# Mutating a nanobody against Bacteroidota thioredoxin

The target was thioredoxin from Bacteroidota: MKKILFLLLTVFTVSTACSHTPKSSVEVAQAEGSKVIHLTEAEFLQKVYDYKKNPDEWVFAGDKPAIVDFYATWCGPCRQVAPILEELAKEYDGKIVIYKIDTDKEQGLAAAFGIRSIPTILFIPQQGKPQVAQGALPKEELKKAIDEFLLGGK

The starting nanobody, numbered sequentially along its chain, was: QVQLVESGGGLVQAGGSLRLSCTASGRTSGLYSMAWFRQAPGKERDRVSAIMLGNGKTWYHDSVKGRFTISRDNAKNTVYLQMNSLKPEDTAVYYCAASRTINPTKESEYQYWGQGTQVTVSS

Co-folded model of the target and the binder:
């Protein structure tokens, strides 16, 4: 009896090992280690701004400057800016907070803020009113807004 | 990087109407609100009306409520001010302004300004 069965074992192990790319593991680990905080509308009211209680006056609930990323999972430019915001959330940890809001799940919140295109990014200083940017911004522009508007403000 | 161009000013008799237009060009994505301000001779520049570009919510100064209507055409990056039942005290240079600030109310919260258009209401 020839042990032809042993040749089949070597083929399986090599092929299977190569198909488990680090990319999937890195993406899962990155999501689990993310510093960007997902918000529902209820959490936005508590942590950022209760626009139902204060419809005519900006009242920031946070204790640090913040960024809010209004996005959707199908949005290509949103996916381009997302990893940049993850990097910045780690880089500016303890100085700013970065949130994201899925506009498909939080339609009432998106409507109340007049979100008409995505991504829409709010820059929320500790004092004063937020500023809005739309579209996928490069990291250099996002860092400039953080350093000059969020952290350089009075 | 945002330019605003007003048009539609002129001379009109009291009780008449004018329609102002303001077209934005350049990096207009991310503009949150557009507004009309006016400055009469010897007076400070005051906000007359504003519109939130995302949902069309409007604001009017009490002196113009019921007479003026602000509107938008987002496809053309244009806002309009329909001015009806004009009075001599409406005589001013009218300025278009635009803002990236959430819920702007003060002149200092508007980053972009047009050159202005004269409106003169004769008695």
């Amino acid at each position: 009896m020839k042990k032809i069965l042993f040749l089949l074992l070597t083929v399986f192990t090599v092929s299977t090992a190569c198909s488990h790319t680090p990319k999937s593991s890195v993406e899962v680990a990155q999501a689990e280690g993310s510093k960007v905080i997902h918000l529902t509308e209820a959490e936005f009211l508590q942590k950022v701004y209760d626009y139902k209680k204060n419809p005519d006056e900006w009242v920031f609930a946070g204790d640090k400057p913040a960024i809010v990323d209004f996005y959707a999972t199908w949005c290509g430019p949103c996916r381009q800016v997302a990893p940049i915001l993850e990097e910045l959330a780690k880089e500016y940890d303890g100085k700013i907070v970065i949130y994201k809001i899925d506009t498909d799940k939080e339609q009432g919140l998106a409507a109340a803020f007049g979100i008409r295109s995505i991504p829409t990014i709010l820059f929320i200083p500790q004092q004063g009113k937020p500023q809005v940017a739309q579209g996928a911004l490069p990291k250099e522009e996002l860092k400039k807004a953080i350093d000059e508007f969020l952290l350089g403000g009075k | 990087q945002v330019q605003l161009v007003e048009s539609g000013g002129g001379l009109v008799q009291a009780g008449g109407s004018l329609r102002l237009s303001c077209t934005a060009s350049g990096r207009t994505s991310g503009l949150y609100s557009m507004a009309w301000f006016r400055q009469a001779p010897g007076k400070e520049r005051d906000r007359v009306s504003a519109i939130m570009l995302g949902n069309g919510k409007t604001w009017y100064h009490d002196s113009v409520k019921g007479r003026f209507t602000i509107s938008r055409d987002n496809a053309k990056n244009t806002v309009y001010l329909q001015m009806n039942s004009l009075k001599p005290e409406d005589t001013a240079v009218y300025y278009c302004a635009a803002s990236r600030t959430i819920n702007p109310t003060k002149e200092s919260e508007y980053q972009y300004w047009g050159q202005g258009t004269q409106v003169t209401v004769s008695s």

All structures and binding outcomes here were predicted by computer rather than measured.

## The CDR2 and CDR3 loops

The first variant changed the binder's Gly54 to Pro and Glu109 to Asp. Gly54, in CDR2, had grazed target Gly114 and Arg116, while Glu109, in CDR3, had lain against target Lys129 in a salt bridge. Computed against the starting design, the pair was strongly negative for binding. No reliable pose emerged, so contacts could not explain the result, and the starting design remained the parent.

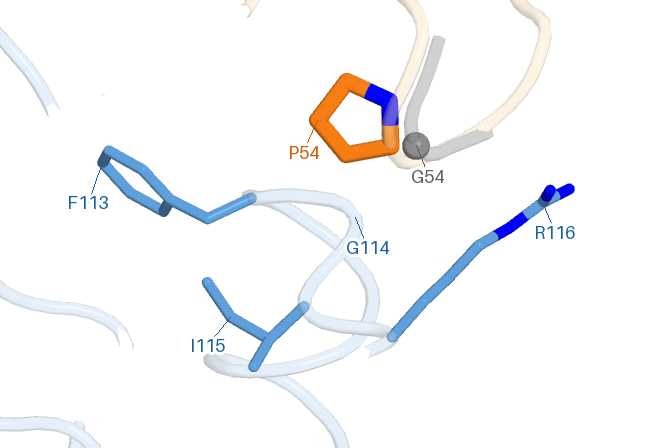
Gly54 to Pro near target Gly114 and Arg116, with the old side chain gray, the new one orange and target residues blue. Dashes in these pictures mark polar contacts in a single prediction; the description keeps to bonds found in a majority of the models.

In CDR3, Asn103 to Leu replaced a residue whose only contact was a backbone hydrogen bond to target Lys129. The mutation greatly strengthened predicted binding, and this variant became the parent. Leu103 kept that bond and settled against target Glu57 and Trp58, probably burying nonpolar surface that a polar amide suited poorly. Elsewhere, binder Lys57 gained a salt bridge to target Asp56, and binder Gly30 lost its backbone hydrogen bond to target Gln134.

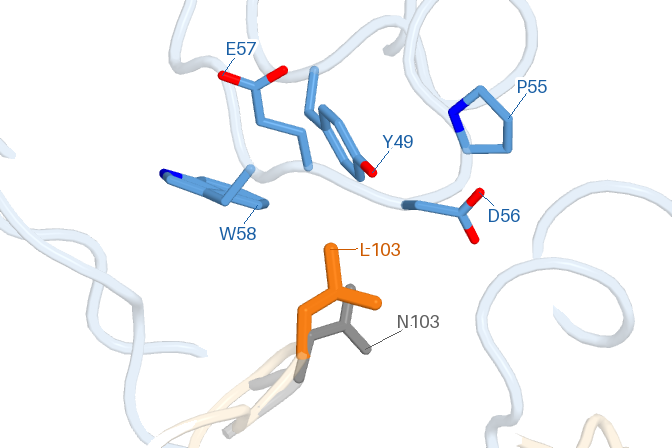
Asn103 to Leu beside target Tyr49, Glu57 and Trp58.

The next variant combined Thr28 to Leu in CDR1 with Lys57 to Tyr in CDR2. Thr28 had brushed target Arg116, and Lys57 had paired with target Asp56. In the model, it bound far more loosely than the parent and had no dependable pose. Tyrosine cannot form the salt bridge, which may have contributed, but the two mutations could not be separated.

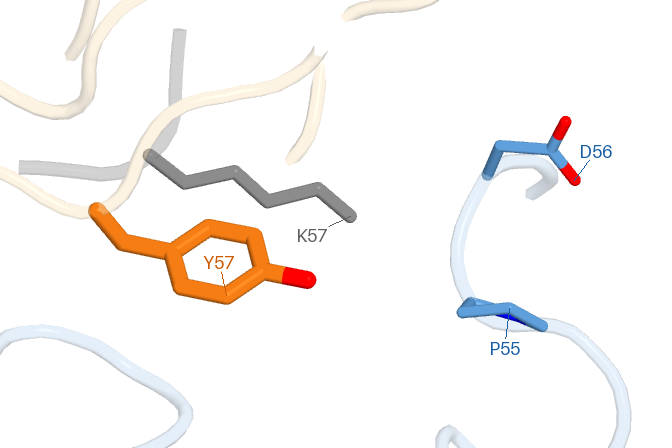
Lys57 to Tyr beside target Pro55 and Asp56.

Asn55 to Val in CDR2 came with Leu103 to Val. Asn55 had hydrogen-bonded to the backbone of target Ala111, while Leu103 had covered target Glu57 and Trp58. Predicted affinity was sharply reduced. The model could not place this binder with confidence, leaving the cause open, although valine's side chain cannot hydrogen-bond as asparagine's does.

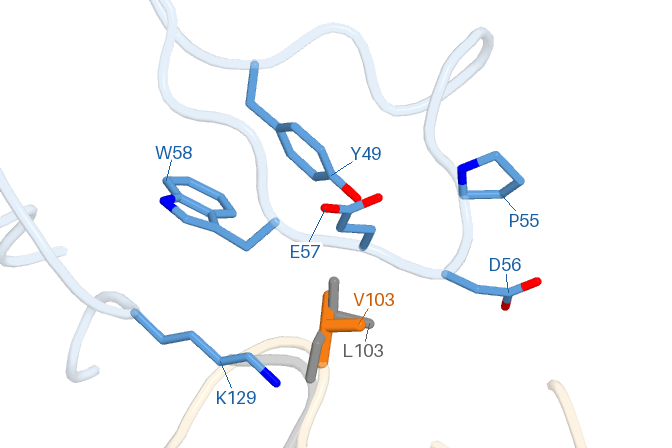
Leu103 to Val near target Glu57, Trp58 and Lys129.

## Around target Arg116 and Trp58

Leu53 to Tyr altered a CDR2 residue that had rested against target Arg116. This variant was predicted to be a weaker binder than the parent. Tyr53 only skimmed the arginine, and binder Arg72 came close to that like charge. Binder Met52, Asn55 and Ile102 also lost their respective contacts with target Phe113, Ala111 and Trp58. The larger ring probably fitted poorly and shifted the binder.

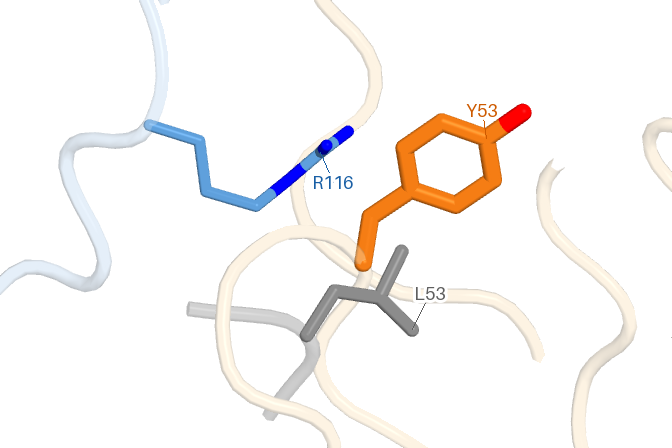
Leu53 to Tyr beside target Arg116.

Leu103 to Met put a longer, more flexible side chain where leucine had met target Glu57 and Trp58. The model expected essentially unaltered binding, and the parent kept leucine. Met103 retained those contacts and the backbone bond to target Lys129, and also reached target Tyr49 and Asp56, but binder Ile102 lost touch with Trp58. The gains and the loss may have cancelled.

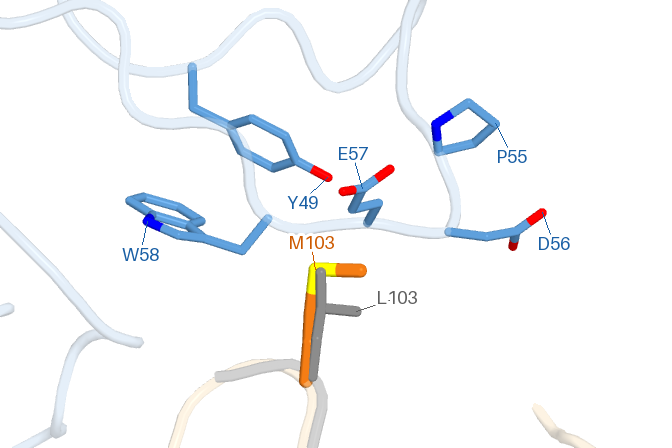
Leu103 to Met among target Tyr49, Asp56, Glu57 and Trp58.

Gly54 to Ile added a branched side chain where CDR2 had lightly touched target Gly114 and Arg116. Relative to the parent, the computed effect on binding was strongly negative. Ile54 pressed against Gly114, but binder Met52, Asn55 and Ile102 lost their links to target Phe113, Ala111 and Trp58, respectively. The loop probably needed glycine's small size or backbone freedom.

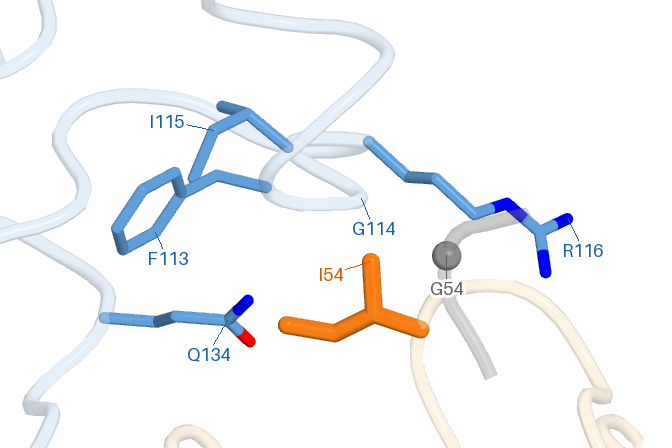
Gly54 to Ile near target Phe113, Gly114 and Arg116.

## CDR1 and its neighboring loops

Ser29 to Gly in CDR1 was paired with Met52 to Asn in CDR2. Ser29 had hydrogen-bonded to target Gln134, and Met52 had leaned on target Phe113. Together they strengthened predicted binding, and both passed into the new parent. Gly29 only grazed target Arg116, Ser117 and Gln134, as Asn52 did Phe113 and Gly114, but binder Tyr32 now lay against target Val132. Smaller residues may have let the loops settle better, though neither mutation could be credited alone.

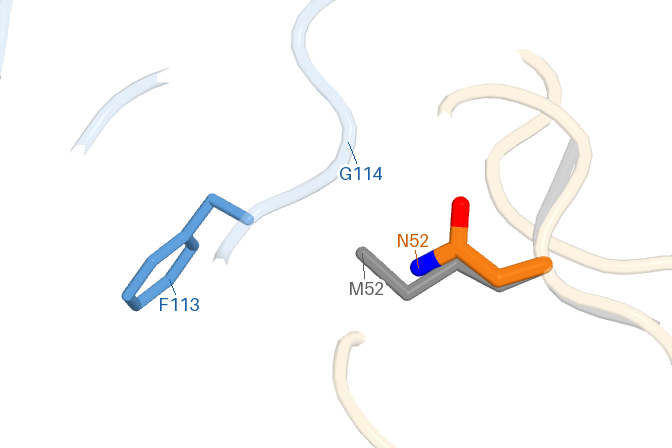
Met52 to Asn near target Phe113 and Gly114, with the old binder laid onto the new pose.

Another variant joined Arg27 to Tyr in CDR1 with Thr101 to Arg in CDR3. Arg27 had made no lasting contact, whereas Thr101 had sat against target Lys129. The modelled variant bound much more loosely than the parent. Tyr27 hydrogen-bonded to the backbone of target Gln134, and Arg101 bonded to that of Lys129 while touching target Gln131 and Phe149. These added contacts did not explain the decline.

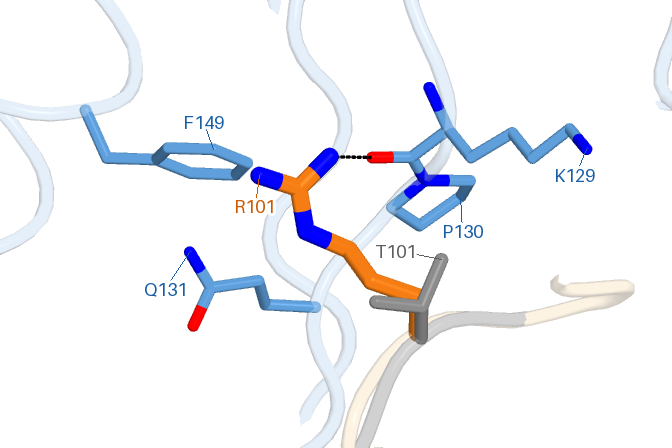
Thr101 to Arg among target Lys129, Pro130, Gln131 and Phe149.

Arg27 to Met accompanied Leu103 to Asn. Arg27 had lacked a steady partner, while Leu103 had nestled against target Glu57 and Trp58. Computed affinity was greatly reduced. Met27 found no partner either, Asn103 kept only the backbone bond to target Lys129, and binder Tyr32 left target Val132. Because the opposite change at 103 had helped so much by itself, losing leucine was the likely main cause.

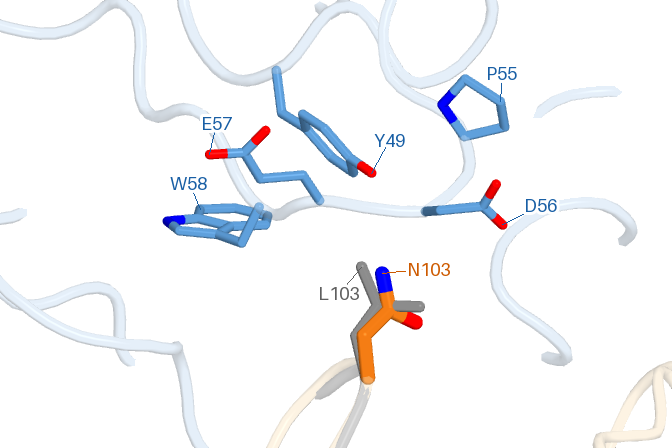
Leu103 to Asn beside target Tyr49, Glu57 and Trp58.

Asn52 to Trp and Gln111 to Trp placed large rings in CDR2 and CDR3. Asn52 had made glancing contact with target Phe113 and Gly114, and Gln111 with target Gln131. The variant was a weaker predicted binder than the parent. Trp111 lay against Gln131, but Trp52 held no stable contact, and binder Leu53 lost its hold on target Arg116. Bulk at 52 may have displaced its neighbor, though the pairing left that uncertain.

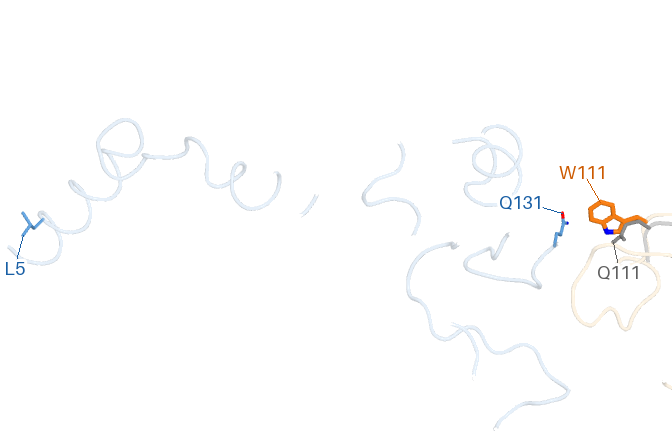
Gln111 to Trp near target Leu5 and Gln131.

Arg27 to Ser was combined with Ile102 to Val in CDR3. Arg27 had no regular contact, while Ile102 had fitted among target Trp58, Phe113, Leu122, Pro130 and Val132, with a backbone-to-backbone hydrogen bond to Pro130. The model expected improved binding, and this variant became the parent. Ser27 remained unengaged, and Val102 kept the bond and its contacts with Trp58, Phe113 and Pro130 but no longer reached Leu122 or Val132. A smaller side chain may have eased the fit, but the contacts gave no clear explanation, and neither mutation was tested alone.

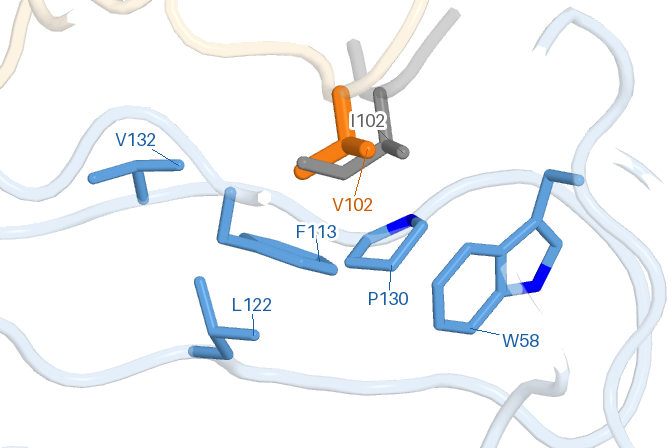
Ile102 to Val among target Trp58, Phe113, Leu122, Pro130 and Val132.

Ser27 to Leu came with Gly54 to Ser. Ser27 had no steady partner, and Gly54 had just brushed target Gly114 and Arg116. Computed against the parent, the pair was heavily negative for binding. Leu27 stayed unengaged, Ser54 touched Gly114 and hydrogen-bonded to its backbone, and binder Gly30 regained its bond to target Gln134. However, target Arg116 lost its hydrogen bonds to the backbones of binder Thr28 and Leu31, along with its contact with Leu53. As with isoleucine, a side chain at 54 may have bought a local contact at the expense of others.

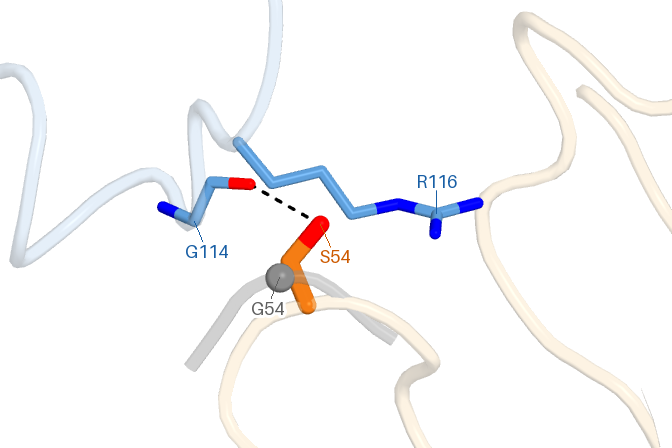
Gly54 to Ser beside target Gly114 and Arg116.

## The target loops bearing Asp56, Arg116 and Lys129

Leu103 to Val, now alone, shortened a side chain that had contacted target Tyr49, Glu57 and Trp58. It weakened predicted binding. Val103 kept the backbone bond to target Lys129 and touched Tyr49, Asp56 and Glu57, but missed Trp58. Leucine and methionine had both reached that ring, while valine and asparagine had not, suggesting that this reach mattered.

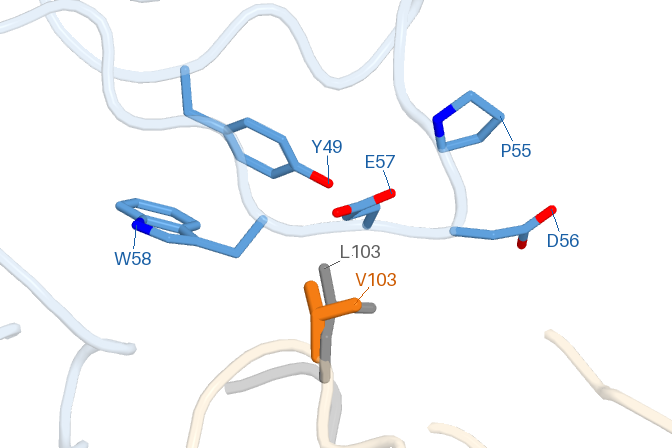
Leu103 to Val beside target Tyr49, Asp56, Glu57 and Trp58.

Leu53 to Phe introduced an aromatic ring where leucine had lain along target Arg116. The variant was modelled as binding more loosely than the parent. Phe53 scarcely met the arginine, which lost its bonds to binder Thr28 and Leu31, and binder Asn55 lost its bond to target Ala111. Since tyrosine had also fared worse, the ring itself was a likelier problem than tyrosine's hydroxyl.

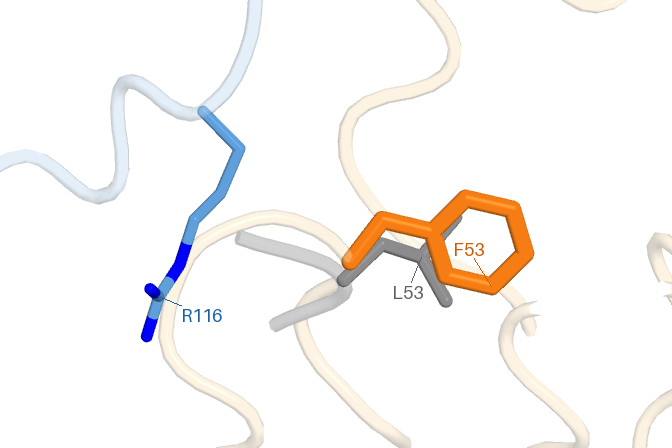
Leu53 to Phe beside target Arg116.

Thr101 to Leu enlarged the CDR3 residue that had rested on target Lys129. Predicted affinity was reduced. Leu101 contacted target Gln131 instead, and binder Leu53 slipped off target Arg116. Arginine at 101 had also reached Gln131, so longer side chains may have been unable to sit where threonine did.

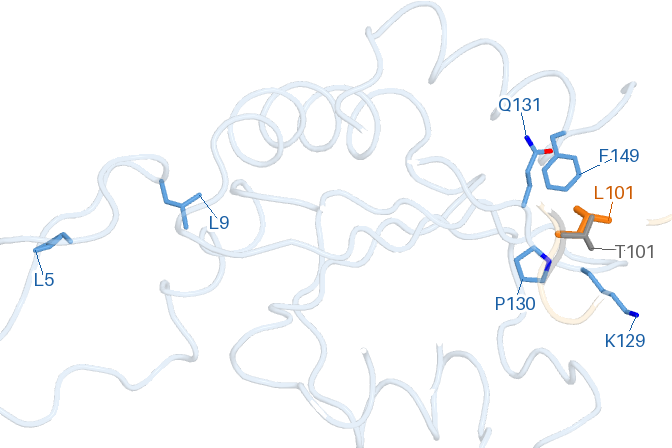
Thr101 to Leu near target Lys129, Pro130, Gln131 and Phe149.

Lys57 to Pro replaced the CDR2 residue that had formed a salt bridge with target Asp56 and a hydrogen bond to the backbone of target Pro55. The model expected diminished binding. Pro57 made no persistent contact. Losing the charged amine was the simplest explanation, consistent with the earlier tyrosine variant, although proline may also have strained the backbone.

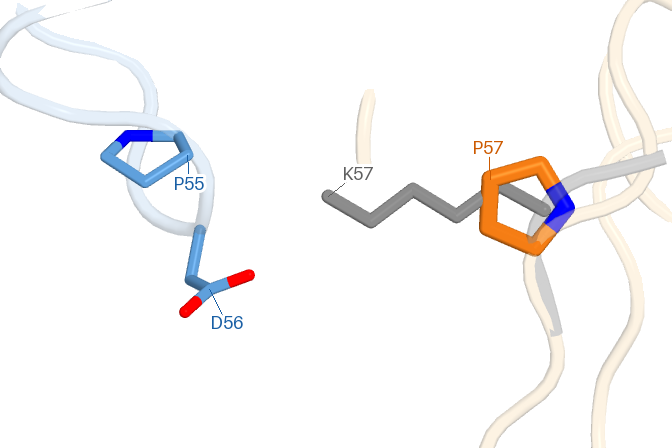
Lys57 to Pro beside target Pro55 and Asp56.

## The whole interface

The best design carried Arg27 to Ser, Ser29 to Gly, Met52 to Asn, Ile102 to Val and Asn103 to Leu. It had a confidently modelled interface and was predicted to bind far better than the start.

Its sequence was: QVQLVESGGGLVQAGGSLRLSCTASGSTGGLYSMAWFRQAPGKERDRVSAINLGNGKTWYHDSVKGRFTISRDNAKNTVYLQMNSLKPEDTAVYYCAASRTVLPTKESEYQYWGQGTQVTVSS

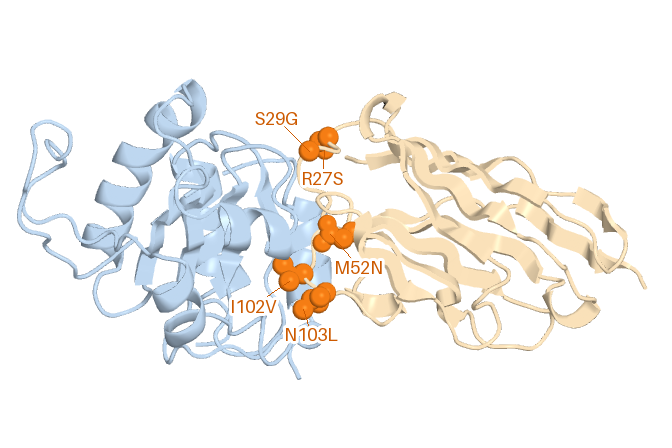
The final complex, with the target pale blue, the binder pale orange and side chains that differ from the start as orange spheres.

The predictions favored a CDR3 held by backbone hydrogen bonds from binder Arg100, Val102 and Leu103 to target Val132, Pro130 and Lys129, respectively. The clearest preference was at 103, for a nonpolar side chain long enough to reach target Trp58, either leucine or methionine. A compact hydrophobic residue suited 102, and threonine suited 101. Binder Thr105 and Glu109 supplied polar and acidic partners for target Lys129, though neither was tested alone.

In CDR2, the predictions favored leucine at 53 against target Arg116, glycine at 54 and a positive lysine at 57 facing target Asp56, with Asn55 bonding to the target backbone at Ala111 and Ala112. CDR1 contributed backbone bonds from Thr28 and Leu31 to target Arg116, and set Tyr32 against target Val132.

They disfavored aromatic rings at 53, side chains at 54, loss of lysine at 57, longer residues at 101 and short or polar ones at 103. A new local contact was generally a poor trade when it disturbed the existing hold on target Arg116 or Trp58.